# Substitutions in a minibinder for a uracil-DNA glycosylase

The target is the type-4 uracil-DNA glycosylase from Chloroflexota.

Target sequence: MHALEAEVRRCQRCRLARTRTHAVPGEGDYRAVVMFVGEGPGYEEDRQGRPFVGRSGQFLTETLARLGIRREEVYITNVVKCRPPENRDPQPDELEACADYLERQVALINPRIIVTLGRFSMRRWFPNGTITKIHGQVRNIGRGRVAMAMFHPAAALRNPRWREAFEKDMQKLPPLIERARKANAAARRGEALPAGVPHPGDPDYEPAGQAGHPAEMPTENDESASATSAQ

Starting binder: GPWEELKRLARKLKKEFPKWKIDIEKGYLFMFRKNEPVVTVFHEGGLWYANLSPQEDQELPEPIERSFKTADSVFLFLKDVLN

In silico complex, binder last:
Amino acid sequence: MHALEAEVRRCQRCRLARTRTHAVPGEGDYRAVVMFVGEGPGYEEDRQGRPFVGRSGQFLTETLARLGIRREEVYITNVVKCRPPENRDPQPDELEACADYLERQVALINPRIIVTLGRFSMRRWFPNGTITKIHGQVRNIGRGRVAMAMFHPAAALRNPRWREAFEKDMQKLPPLIERARKANAAARRGEALPAGVPHPGDPDYEPAGQAGHPAEMPTENDESASATSAQ
Amino acid sequence: GPWEELKRLARKLKKEFPKWKIDIEKGYLFMFRKNEPVVTVFHEGGLWYANLSPQEDQELPEPIERSFKTADSVFLFLKDVLN
């Protein structure tokens, strides 16, 4: 992780390197069960080299704190690591140039839960989703992991209905964390996690846009692991 | 692309609705009336979405959520609904 973050800080792969003050690799626990993935750095993030530290980042942190989740217990990053000029949307070639960093972060941290904040990170794990229709949905993304799509906190702060949805959807996170911790404990006792980065083509990947079915995570009490498979 | 169209839409809306506050944040266009957020516009998956909150003065009594193929269609829709 430290070597990857240093690589991001020196990165010159796309035009955003010419206009940033600081690259923003990410921040948090390298063993986090939860990874938050936003869109890109804003003004304060660019100035400080830290993710989600401006007004929307403070809202995210406060929302987590109200749920008993410390910011330092999670990992927070974006799909692009450098601030787009005028806070514009990242362009397709910028997204493509920066994508390897996120894939490597997911592989190294190996989180059980990925929470997407906004439309661009949502597309990675919900390629056919529409944020207003799928926010708060939890789905299997393969390899023993789940994703939850959420409004970006910057948009939530500016739309009262989306702020209410953001706060309500985040209430799903504590029980998911508890399941993830049990599954990690079981894996340490002899069950390995599936290898590789979660991908929409994985056999257990659920289609985007399905409502009402919480993703199944392995738990200590999972009876589907029944022992008698005959050869 | 969609960013340039969003900026163009914001300029058109500022001219049509000079008393409204209009800004862009994280690819969302917001329109505020009397410091209340009323309209949110964004592009996603080849479509333009407009979300309108209810207004207490009866000009917009119910929430509206619509999708359009073009930013110009969003402009015409908002001009029709908010005038």

All structures and outcomes here are computed predictions, untested by experiment.

## Trial 1: Phe30 to Ile, Phe42 to Arg

In the starting binder's strands, Phe30 rests against target Ala155 and Arg158, and Phe42 against target Arg119, Ile131, Thr132 and Trp162. Do these substitutions reduce binding?

Prediction: Yes, modelled binding falls sharply, with no reliable pose. Arginine may be repelled by target Arg119, though either substitution could be responsible. The starting binder remains the template, the best design so far, on which the next trial builds.

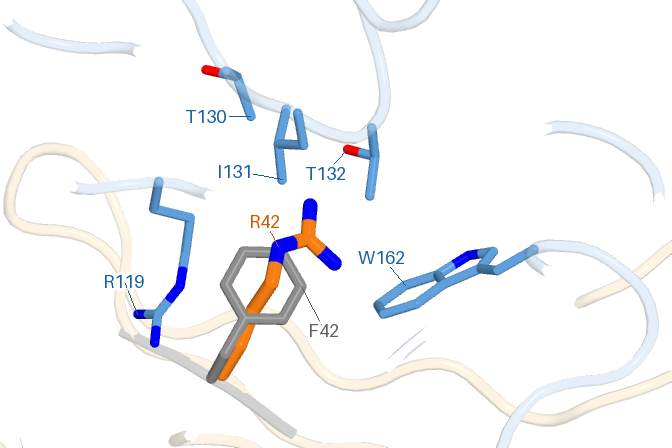
Phe42 to Arg, overlaid on the earlier pose, with the old side chain gray, the new orange, and target residues including Arg119 and Trp162 blue. Here and below, any dashes link polar atoms that lie close in one sampled model; only those that persist from model to model count as bonds in the text.

## Trial 2: Thr40 to Ile, Phe42 to Trp

On binder strand 3, Thr40 hydrogen-bonds to target Asn159 and, like Phe42, touches target Trp162. Do these substitutions make the binder stick better?

Prediction: Yes, predicted binding improves greatly, and both enter the template. Ile40 meets target Asn159 and Trp162, while Trp42 lies against target Arg119, Thr132 and Trp162. Binder Glu65 gains a hydrogen bond to target Thr132. Together, the larger nonpolar surfaces probably cover the target's tryptophan better.

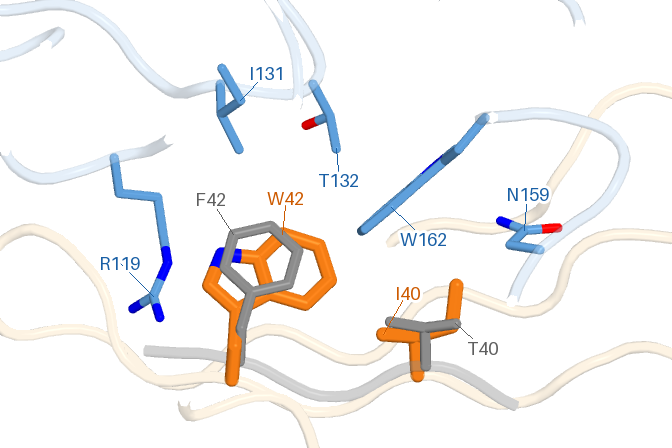
Thr40 to Ile and Phe42 to Trp, with target Arg119, Asn159 and Trp162.

## Trial 3: Lys26 to Ser, Pro54 to Asp

In the binder's loops, Lys26 hydrogen-bonds to target Gly40's backbone and touches target His152, while Pro54's backbone bonds to target Arg161. Would this variant bind differently from the template?

Prediction: Yes, it is expected to bind far more weakly. Asp54 forms a salt bridge with target Arg161, but Ser26 only grazes the target, probably being too short to replace lysine.

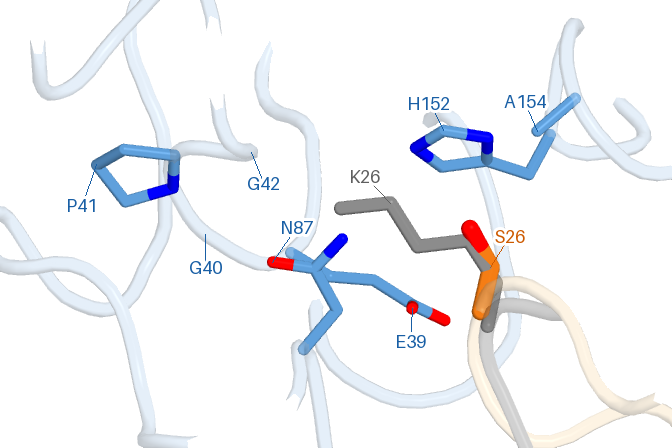
Lys26 to Ser, with target Gly40 and His152.

## Trial 4: Ile40 to Met, Glu44 to Ser

On binder strand 3, Ile40 touches target Asn159 and Trp162. Glu44 lies along target Arg119 and Thr130 and hydrogen-bonds to target Ile131's backbone. True or false: these substitutions weaken binding.

Prediction: True, computed binding is much weaker. Met40 keeps the same partners, but Ser44 only brushes target Arg119 and Arg123. Lost reach may contribute, as may methionine's different shape.

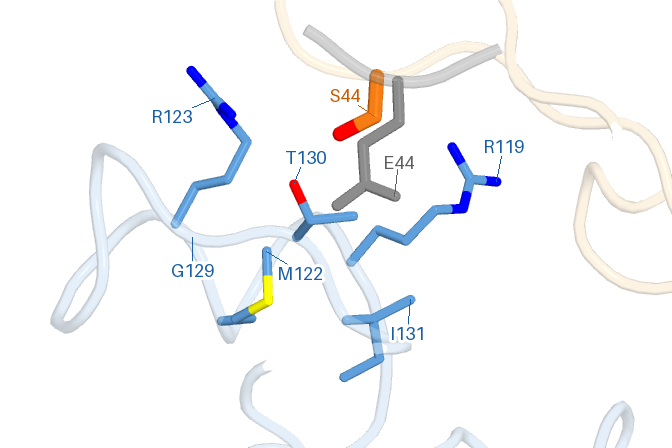
Glu44 to Ser, with target Arg119, Thr130 and Ile131.

## Trial 5: Glu25 to Arg, Asn51 to Asp

Glu25, on binder strand 1, touches target Ala154 and forms a salt bridge with target Arg158. Asn51, on strand 4, skims target Thr132. Would these substitutions make the binder better?

Prediction: Probably not; it looks worse. Asp51 pairs with target Arg161, but Arg25 puts positive charge beside target Arg158, and binder Trp42 loses contact with target Arg119. Repulsion plausibly outweighs the new salt bridge.

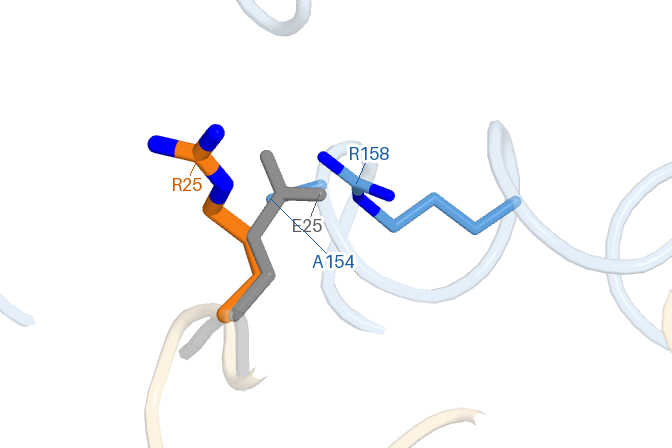
Glu25 to Arg, with target Ala154 and Arg158 and the old binder overlaid on the new pose.

## Trial 6: Phe30 to Asp, Pro54 to Gln

Binder Phe30 covers target Ala155 and Arg158, and Pro54's backbone bonds to target Arg161. Do these substitutions favor or disfavor complex formation?

Prediction: Formation is strongly disfavored in the model. Without a dependable pose, contacts cannot explain why, but aspartate is probably a poor replacement for a ring against nonpolar surface.

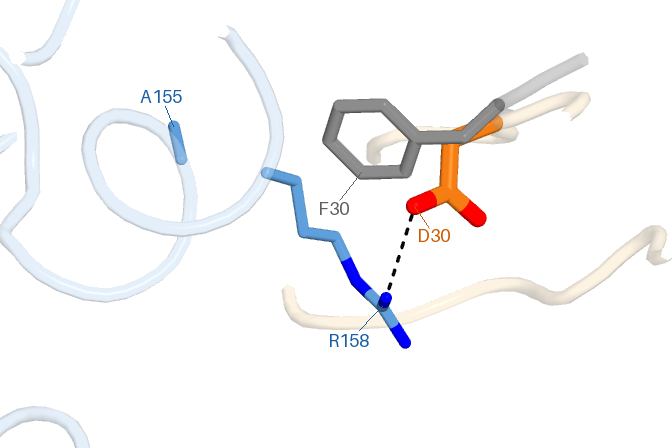
Phe30 to Asp, with target Ala155 and Arg158.

## Trial 7: Ile40 to Met, Pro61 to Trp

Binder Ile40 meets target Asn159 and Trp162, while loop residue Pro61 grazes target Arg161. Do these substitutions reduce binding?

Prediction: Yes, predicted binding drops. Met40 retains both neighbors, and Trp61 finds no lasting partner. The contacts explain little, though flexible methionine may fit less snugly than branched isoleucine.

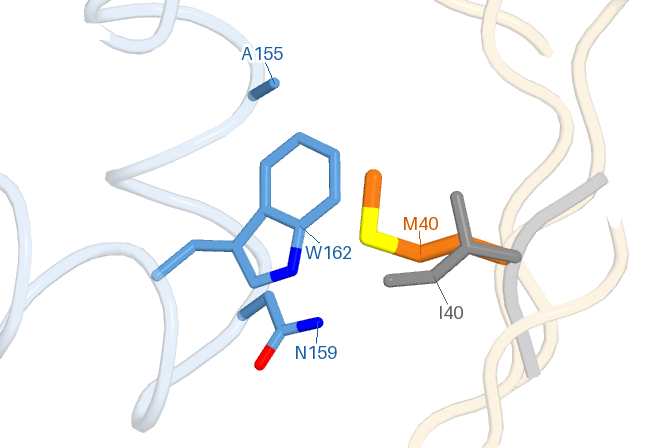
Ile40 to Met, with target Ala155, Asn159 and Trp162.

## Trial 8: Ile40 to Met, Glu44 to Thr

Binder Ile40 adjoins target Asn159 and Trp162, and Glu44 reaches target Arg119, Thr130 and Ile131. Does this pair make the binder stick better?

Prediction: No, modelled binding is far worse. Thr44 hardly reaches the target, again suggesting that length matters here. Despite new contacts elsewhere, binder Glu25 loses its salt bridge, Tyr28 its hydrogen bond, and Trp42 its contact with target Trp162.

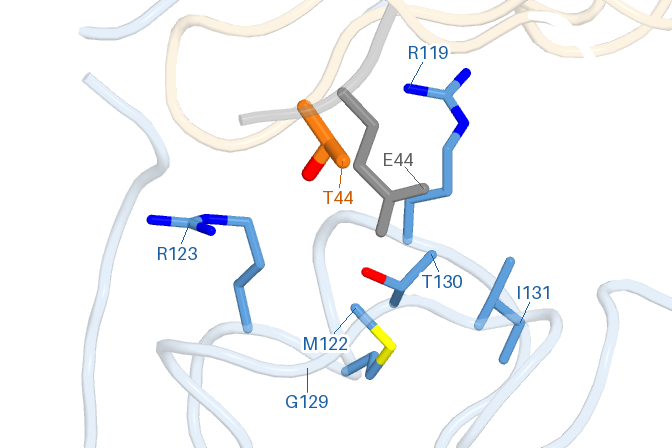
Glu44 to Thr, with target Arg119, Arg123 and Ile131.

## Trial 9: Phe30 to Ile, Gly45 to Asn

Binder Phe30 spans target Ala155 and Arg158, while loop residue Gly45 lightly touches target Arg123. Would these substitutions change binding?

Prediction: Yes, it is expected to be much weaker. Asn45 hydrogen-bonds to target Gly129's backbone, but Ile30 keeps only target Arg158. Being nonpolar may not suffice without the ring's breadth.

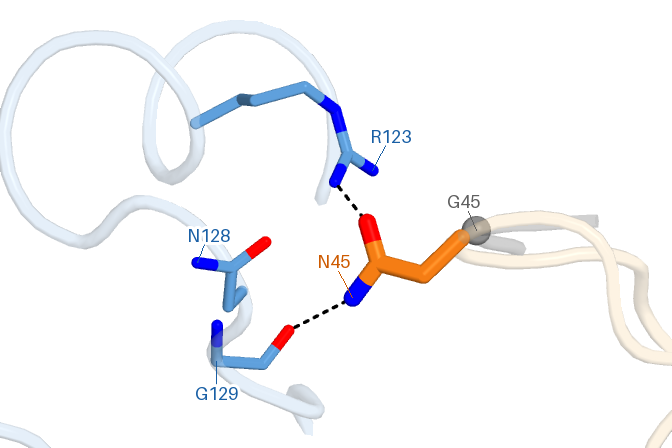
Gly45 to Asn, with target Arg123, Asn128 and Gly129.

## Trial 10: Phe32 to Asn, Glu44 to Met

Phe32, on binder strand 2, leans on target Arg158. Glu44 contacts target Arg119, Thr130 and Ile131. True or false: these substitutions weaken binding.

Prediction: False, predicted binding strengthens, and both join the template. Asn32 scarcely meets target Arg158, while Met44 settles against target Arg119, Phe120 and Arg123. A long nonpolar chain may suit that ring and the arginines' hydrocarbon stems, although neither substitution is tested alone.

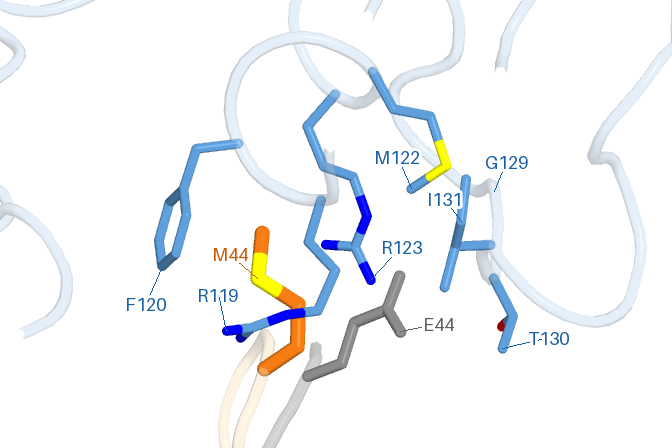
Glu44 to Met, with target Arg119, Phe120 and Arg123.

## Trial 11: Tyr28 to Gln, Ser53 to Thr

Tyr28, on binder strand 2, hydrogen-bonds to target Arg119 and nestles against target Ala155 and Trp162. Ser53, on strand 4, hydrogen-bonds to target Asn159. Would these substitutions make the binder better?

Prediction: Probably not; it looks far worse and cannot be placed reliably. Threonine preserves a hydroxyl, so the missing aromatic ring seems the likelier cause.

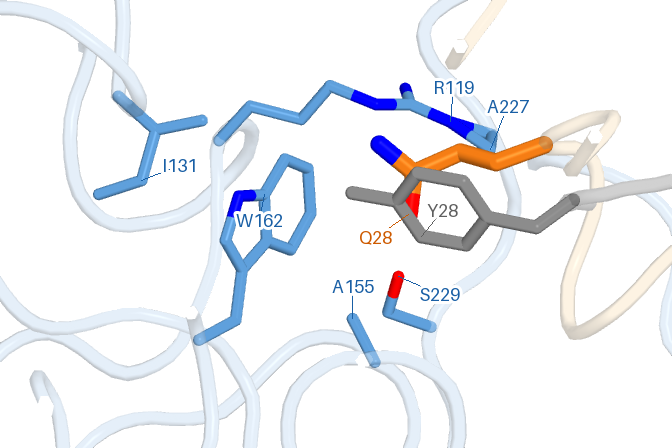
Tyr28 to Gln, with target Arg119, Ala155 and Trp162.

## Trial 12: Asp57 to Gly, Pro61 to Lys

In a binder loop, Asp57 has no stable target contact and Pro61 just brushes target Arg161. Do these substitutions favor or disfavor complex formation?

Prediction: Formation is favored in the model, and the template takes both. Gly57 also lacks a stable contact, while Lys61 hydrogen-bonds to target Arg161 through its backbone. Added flexibility may let the loop settle closer, but the two effects cannot be separated.

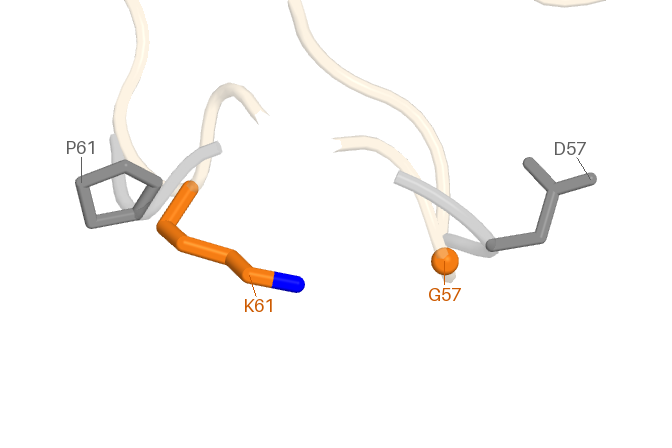
Asp57 to Gly and Pro61 to Lys, with no target residue near enough to draw.

## Trial 13: Tyr28 to Glu, Leu47 to Gln

Binder Tyr28 sits among target Arg119, Ala155 and Trp162. Leu47, on strand 4, has no consistent target partner. Do these substitutions reduce binding?

Prediction: Yes, computed binding falls steeply, leaving the pose uncertain. Glutamate could attract target Arg119 but probably cannot replace the ring's packing. Changing Leu47 might also disturb the binder's fold.

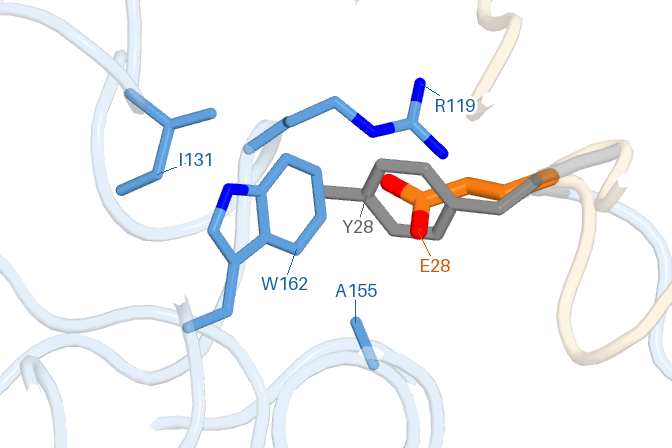
Tyr28 to Glu, overlaid on the earlier pose, with target Arg119, Ala155 and Trp162.

## Trial 14: Asn32 to Ser, Ile40 to Tyr

Binder Asn32 skims target Arg158, and Ile40 fits against target Asn159 and Trp162. Do these substitutions make the binder stick better?

Prediction: No, predicted binding is much worse. Ser32 holds no steady contact. Tyr40 hydrogen-bonds to the backbones of target Ala155 and Asn159, but binder Glu25, Trp42 and Pro54 all lose packing contacts, suggesting that its bulk displaces them.

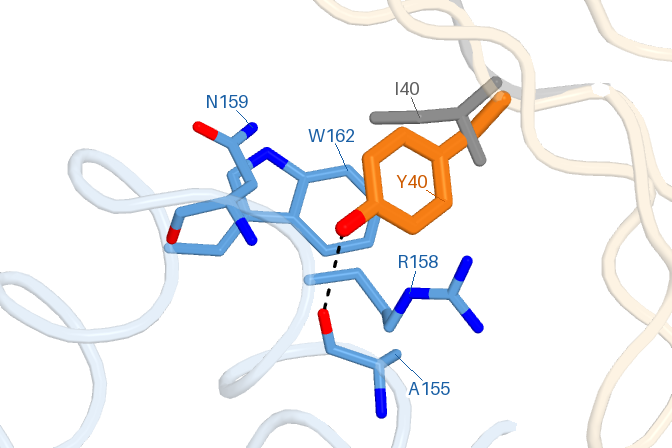
Ile40 to Tyr, with target Ala155, Asn159 and Trp162.

## Trial 15: Val38 to Phe, Val81 to Leu

Val38, on binder strand 3, touches target Asn159. Val81, in helix 2, makes no lasting target contact. Would this variant bind differently from the template?

Prediction: Yes, it is expected to bind more weakly. Leu81 gains no partner. Phe38 additionally reaches target Pro160, but binder Glu25 and Lys26 lose contacts, perhaps because the ring shifts the binder.

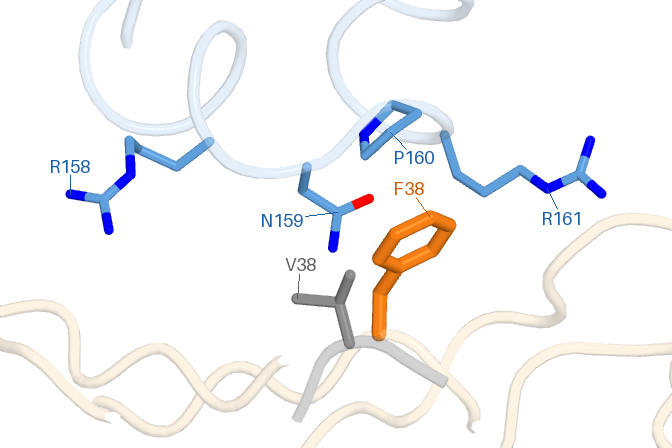
Val38 to Phe, with target Asn159 and Pro160.

## What this target wants from a binder

The best design comes from trial 12 and is predicted to bind far better than the start. It carries Phe32 to Asn, Thr40 to Ile, Phe42 to Trp, Glu44 to Met, Asp57 to Gly and Pro61 to Lys.

Final binder: GPWEELKRLARKLKKEFPKWKIDIEKGYLFMNRKNEPVVIVWHMGGLWYANLSPQEGQELKEPIERSFKTADSVFLFLKDVLN

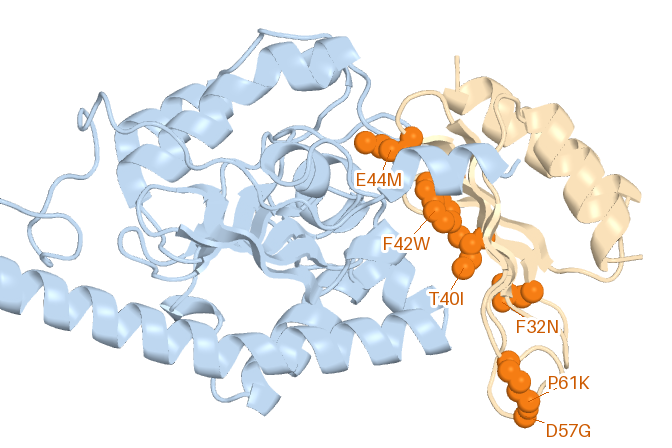
The final complex, with the target pale blue, the binder pale orange and substituted side chains as orange spheres.

Because substitutions come in pairs, preferences at single positions are inferences. The predictions favor aromatic binder residues at 28, 30 and 42, together covering target Arg119, Ala155, Arg158 and Trp162. Beside them, they favor compact, nonpolar isoleucine at 40 and a long methionine at 44, reaching target Phe120.

Around this core, they favor lysine at binder position 26, reaching target Gly40's backbone, an acidic residue at 25 facing target Arg158, and a loop whose backbone at 61 can meet target Arg161.

They disfavor removing the core rings, shortening binder side chains 26 or 44, adding bulk at 38 or 40, and placing arginine at 25 or 42 beside the target's own arginines. A new hydrogen bond or salt bridge does not appear to repay the loss of established contacts.